The target is a SmpA/OmlA domain-containing lipoprotein from Pseudomonas. Its binding site consists mostly of β-strands, bordered by loops, and mixes hydrophobic and charged side chains.

Target sequence: MKRLSLVLMLAVLSGCSSTPPSPPADPSQFGGRTQEQLRQSFGTPQHVSQLDSLVVYEYRNLRAPGSPSNVYSFLLENERVIESTPGTLQLYREDGITKVKAERL

The binder is a nanobody (VHH) with this starting sequence: EVQLVESGGGLVQPGGSLRLSCAASGFDLTYYSMHWVRQAPGKGLEWIGRISSAGVKYYAPSLKSLVTISRDNSKNTLYLQMNSLRAEDTATYYCVRADSLFTISDDDHWGQGTTVTVSS

Nothing here is measured in an assay: all structures and effects on binding are a model's predictions.

## Candidate 1: Y31L

With Y31L in CDR1, the modelled interaction gets much weaker. The binder's Tyr31 rests against target Ser28, Ala64, Tyr72 and Pro86, and hydrogen-bonds to the backbone of Pro65. With leucine, the binder cannot be placed reliably, which suggests that a smaller aliphatic group cannot stand in for the ring and its hydroxyl.

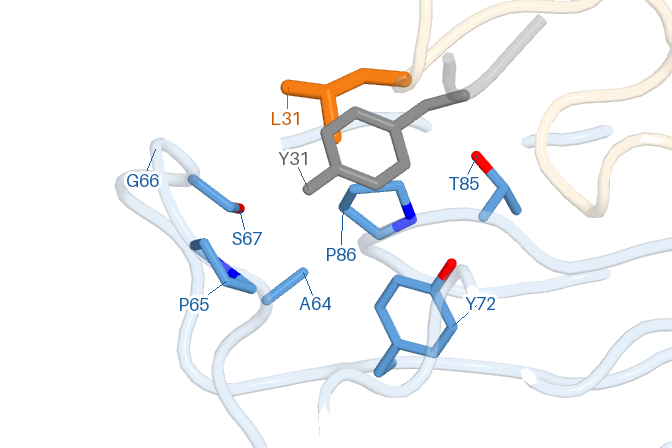
Y31L, with the old side chain in gray, the new one in orange, and target residues including Ala64, Tyr72 and Pro86 in blue. Here and below, any dashes link polar atoms that lie close in one sampled model; some don't hold up in repeat predictions, and the text doesn't count them.

## Candidate 2: A54S and S105D

Pairing A54S in CDR2 with S105D in CDR3 is computed to be strongly unfavorable. Beforehand, binder Ala54 lies against target Ile82 and Glu83, while binder Ser105 has no lasting contact. The variant has no dependable binding geometry. A polar serine may suit the packing site poorly, but the two effects are not separated.

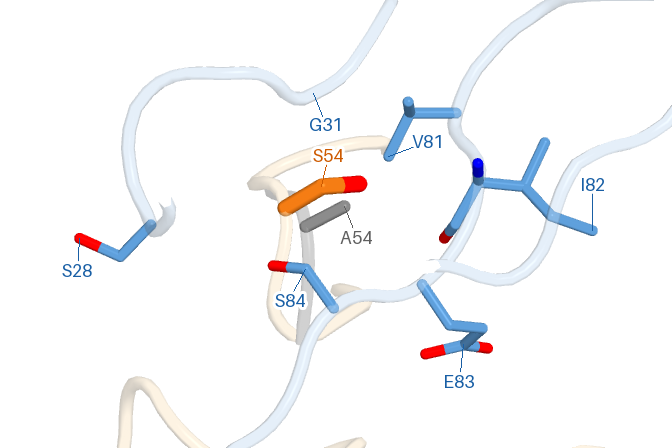
A54S, laid onto the earlier design's pose, beside target Gly31, Ile82 and Glu83.

## Candidate 3: S52F and A54V

The CDR2 replacements S52F and A54V greatly weaken the modelled interaction. Binder Ser52 hydrogen-bonds to the backbone of target Ile82, and binder Ala54 sits on the same strand. Both side chains grow, and phenylalanine lacks serine's hydroxyl. Crowding is plausible, although no trustworthy complex emerges to show it.

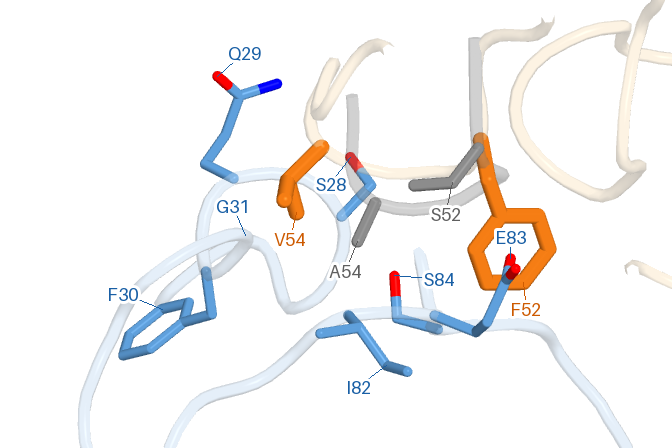
S52F and A54V, superimposed on the earlier pose, near target Gly31, Ile82 and Glu83.

## Candidate 4: Y31T and F102Y

The modelled interaction is far weaker with Y31T and F102Y. Threonine removes the CDR1 ring that meets target Ala64 and Tyr72. In CDR3, tyrosine adds a hydroxyl where Phe102 occupies a largely hydrophobic patch including target Leu54, Leu75, Ile82 and Val100. Either could be costly, and the new contacts remain uncertain.

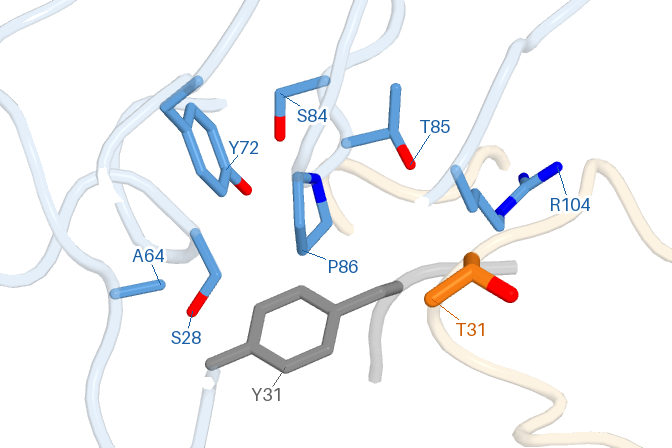
Y31T among target Ser28, Ala64, Tyr72 and Pro86.

## Candidate 5: S52K and D99F

S52K together with D99F is computed to be highly unfavorable. A long, charged lysine replaces the CDR2 serine bonded to the backbone of target Ile82. In CDR3, a bulky ring replaces Asp99, which only grazes target Ala102. The binder finds no convincing position, and neither replacement can be singled out as the cause.

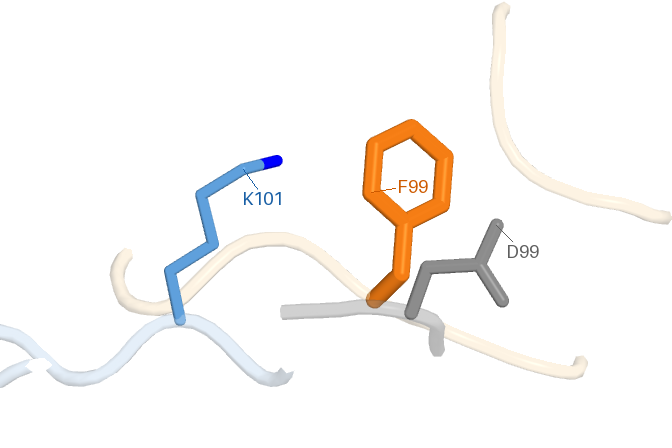
D99F, overlaid on the earlier pose, with target Lys101.

## Candidate 6: Y31Q

Y31Q alone leaves the modelled interaction much weaker. Glutamine can form hydrogen bonds, but offers no aromatic face to target Ala64, Tyr72 and Pro86, and the binder's placement becomes unreliable. Taken with leucine, this suggests that neither polarity nor hydrophobicity alone is enough at this CDR1 position.

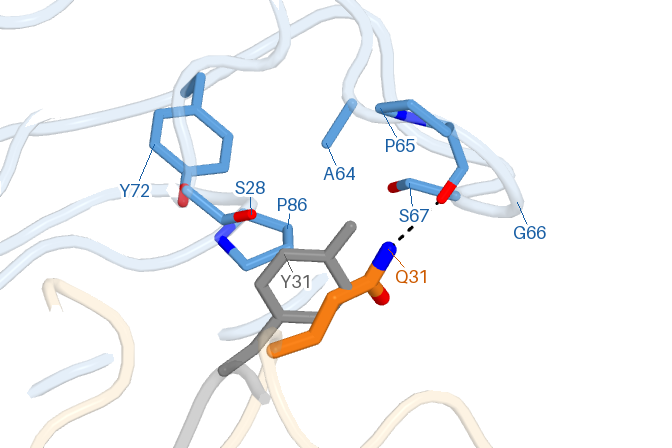
Y31Q near target Ser28, Ala64, Pro65 and Tyr72.

## Candidate 7: A54T and T103E

With A54T and T103E, the modelled interaction gets much stronger, making this the best design so far. In CDR2, Thr54 lies against target Gly31 and Glu83, where alanine met Ile82 and Glu83. In CDR3, a threonine with no steady partner gives way to Glu103, which forms a salt bridge with target Lys99.

Elsewhere, binder Tyr31 gains a hydrogen bond to target Asp26 and loses those to Pro65 and Thr85, while binder Ser52 loses its bond to target Ile82. Both the altered packing and the charge pair could contribute to the gain.

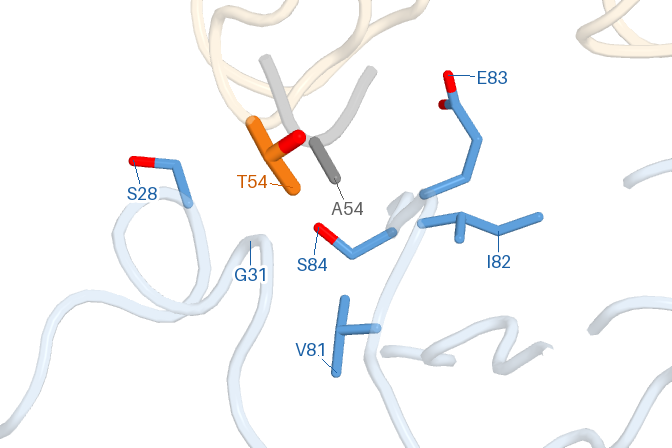
A54T beside target Gly31, Ile82 and Glu83.

## Candidate 8: T54S

T54S is computed to be strongly unfavorable against the best design so far. Serine keeps the hydroxyl of binder Thr54 but drops its methyl group, and no reliable complex results. Alanine and threonine both support a defined interface, so a little nonpolar surface near target Glu83 probably matters.

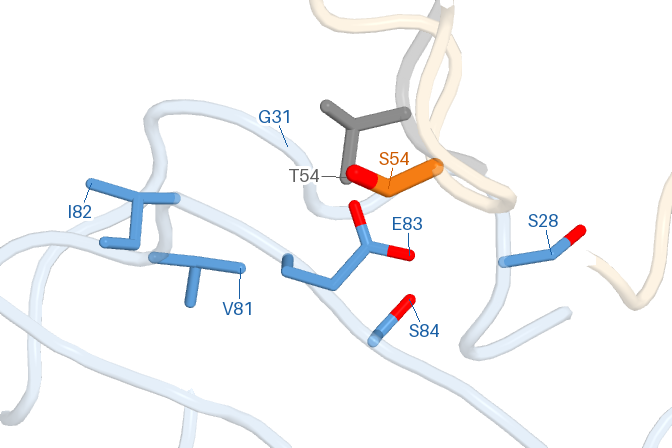
T54S with target Gly31, Ile82, Glu83 and Ser84.

## Candidate 9: E103Y

E103Y leaves the modelled interaction essentially unchanged and is not carried forward. Binder Glu103 pairs with target Lys99, whereas tyrosine only brushes target Ile97 and Lys99. The salt bridge therefore seems dispensable, hinting that Thr54 matters more in candidate 7.

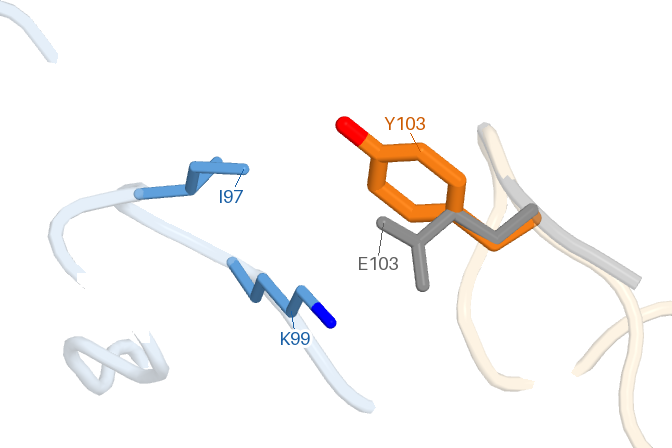
E103Y next to target Ile97 and Lys99.

## Candidate 10: D99P and E103I

Combining D99P and E103I in CDR3 makes the modelled interaction far weaker. In the best design so far, Asp99 forms a backbone-to-backbone hydrogen bond with target Ala102 and a salt bridge with target Arg104. Proline has neither a charge nor an amide hydrogen, and isoleucine cannot pair with target Lys99. The variant's geometry is unresolved. Tolerance of E103Y points toward proline as the cause, without isolating it.

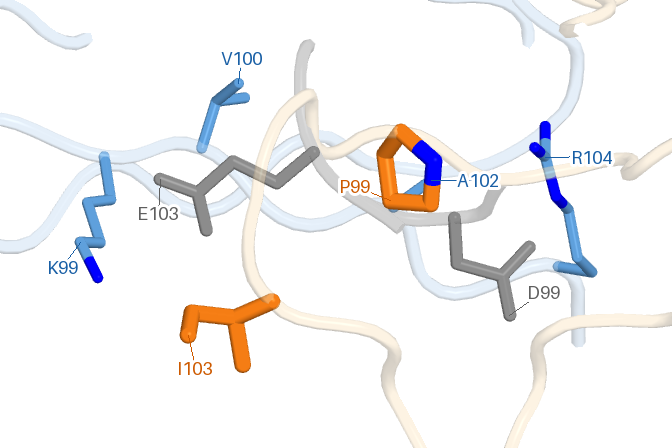
D99P and E103I, placed on the earlier pose, with target Lys99, Ala102 and Arg104.

## Candidate 11: D28G

D28G in CDR1 is computed to be favorable and joins the best design so far. Binder Asp28 only skims target Pro65, and glycine makes no persistent contact. New hydrogen bonds appear elsewhere: from the backbones of binder Tyr31 and Ser53 to target Thr85 and Glu83, respectively, and from binder Thr54 to the backbone of target Ile82. Glycine's flexibility, or the removal of a charge, may let the loops settle better.

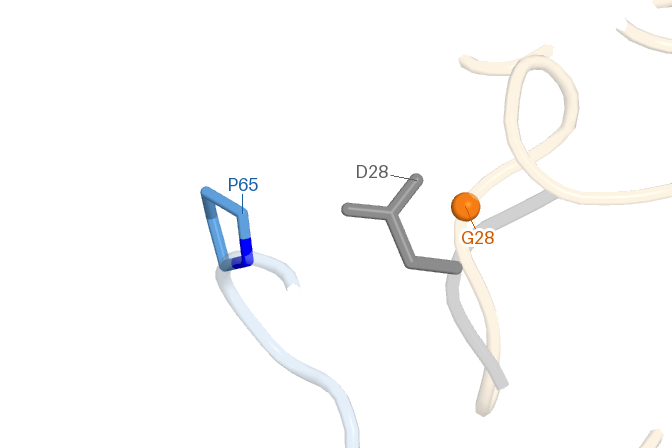
D28G near target Pro65.

## Candidate 12: V56I and I104V

The modelled interaction gets stronger with V56I and I104V, and both are kept. In CDR2, Val56 has no stable contact, but the longer Ile56 reaches target Ile82. Binder Ser52 regains its hydrogen bond to that residue's backbone, although binder Tyr31 loses contact with target Pro86. CDR3 position 104 has no steady contact before or after. Added hydrophobic packing is the likelier explanation, but neither replacement is tested alone.

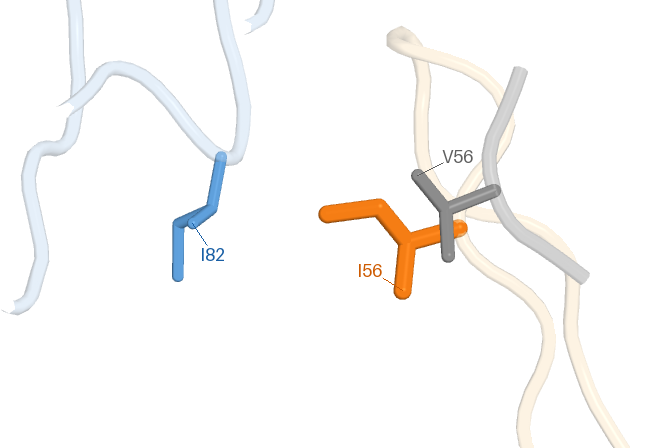
V56I beside target Ile82.

## Candidate 13: Y31W and F102M

Y31W with F102M is computed to be very unfavorable. Binder Trp31 lies against target Gly66, Ser67, Pro68 and Pro86, giving up tyrosine's packing partners and its hydrogen bond to target Asp26. Binder Phe102 nestles against target Leu54, Leu75 and Val100, whereas methionine makes only glancing contacts. Both positions appear to fit worse, and their shares of the loss are unknown.

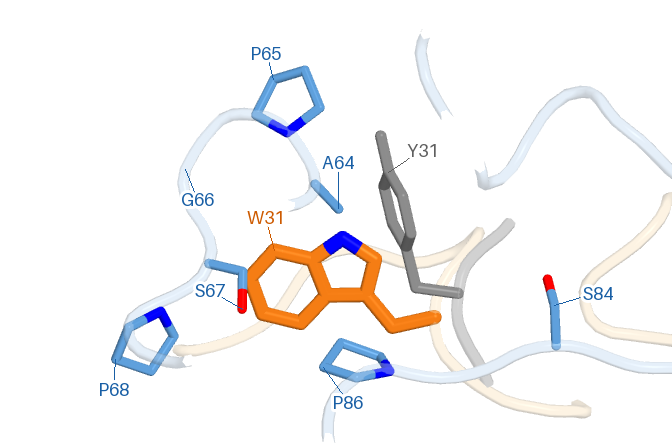
Y31W with target Gly66, Ser67, Pro68 and Pro86.

## Candidate 14: Y32M and S53Q

A much weaker modelled interaction follows from Y32M and S53Q. In CDR1, Tyr32 leans on target Pro86 and Arg104, while in CDR2, Ser53 hydrogen-bonds to target Glu83 and the backbone of Ser84. Methionine removes a ring, and glutamine may be too long for those bonds. Without a credible structure for the variant, both explanations stay tentative.

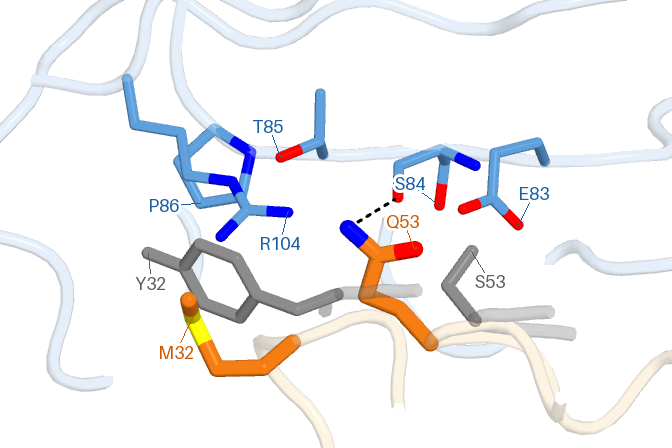
Y32M and S53Q near target Glu83, Ser84, Pro86 and Arg104.

## Candidate 15: T30Q and S33Y

The CDR1 pair T30Q and S33Y is computed to be highly unfavorable. Binder Thr30 hydrogen-bonds to target Ser28, and binder Ser33 lightly contacts target Glu83. Glutamine may disrupt that bond, or tyrosine may lack room, but the predicted arrangement is too uncertain to tell.

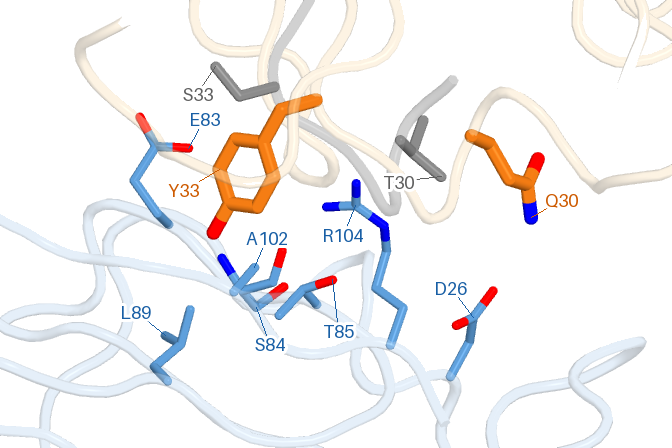
T30Q and S33Y with target Asp26, Glu83, Thr85 and Leu89.

## Candidate 16: S53T

S53T in CDR2 sharply weakens the modelled interaction. Threonine keeps serine's hydrogen bonds to target Glu83 and Ser84 and adds packing against Ser84. However, binder Ser52 loses its contacts with target Ile82 and Glu83, and binder Ile56 comes off Ile82. The extra methyl may displace the loop, though the contacts do not fully explain so large a loss.

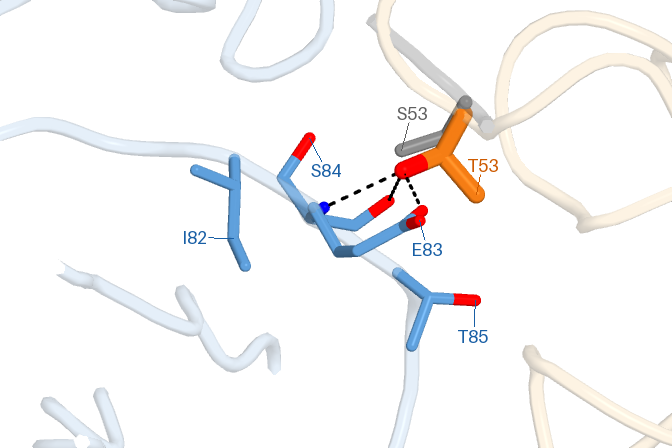
S53T along target Ile82, Glu83, Ser84 and Thr85.

## The best design and what the target wants

Candidate 12 is the best overall, carrying D28G, A54T, V56I, T103E and I104V. Its interface is confidently predicted, and its modelled interaction is much stronger than that of the start.

Final sequence: EVQLVESGGGLVQPGGSLRLSCAASGFGLTYYSMHWVRQAPGKGLEWIGRISSTGIKYYAPSLKSLVTISRDNSKNTLYLQMNSLRAEDTATYYCVRADSLFEVSDDDHWGQGTTVTVSS

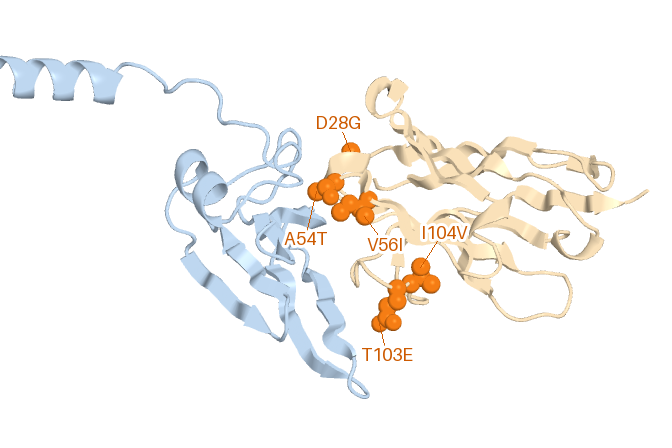
The whole final complex, with the target in pale blue, the binder in pale orange, and side chains that differ from the start as orange spheres.

The predictions favor a binder with a compact CDR2 along target Ile82 to Ser84. Binder Ser52 and Ser53 supply hydrogen bonds, Thr54 offers both a hydroxyl and a methyl, Ile56 adds hydrophobic reach, and Arg50 pairs with target Glu83. In CDR1, they favor glycine over aspartate at position 28, and Tyr31, which bonds to target Asp26 and packs around Ala64 and Tyr72. In CDR3, Leu101 and Phe102 cover the hydrophobic surface around target Val100, and binder Asp99 meets target Arg104. Binder position 103 accepts glutamate or tyrosine.

The clearest things to avoid in the binder, by these predictions, are leucine or glutamine at position 31, threonine at 53 and serine at 54. Bulky residues at 52 and replacements of Asp99 or Phe102 also look unfavorable, although that evidence comes only from paired changes.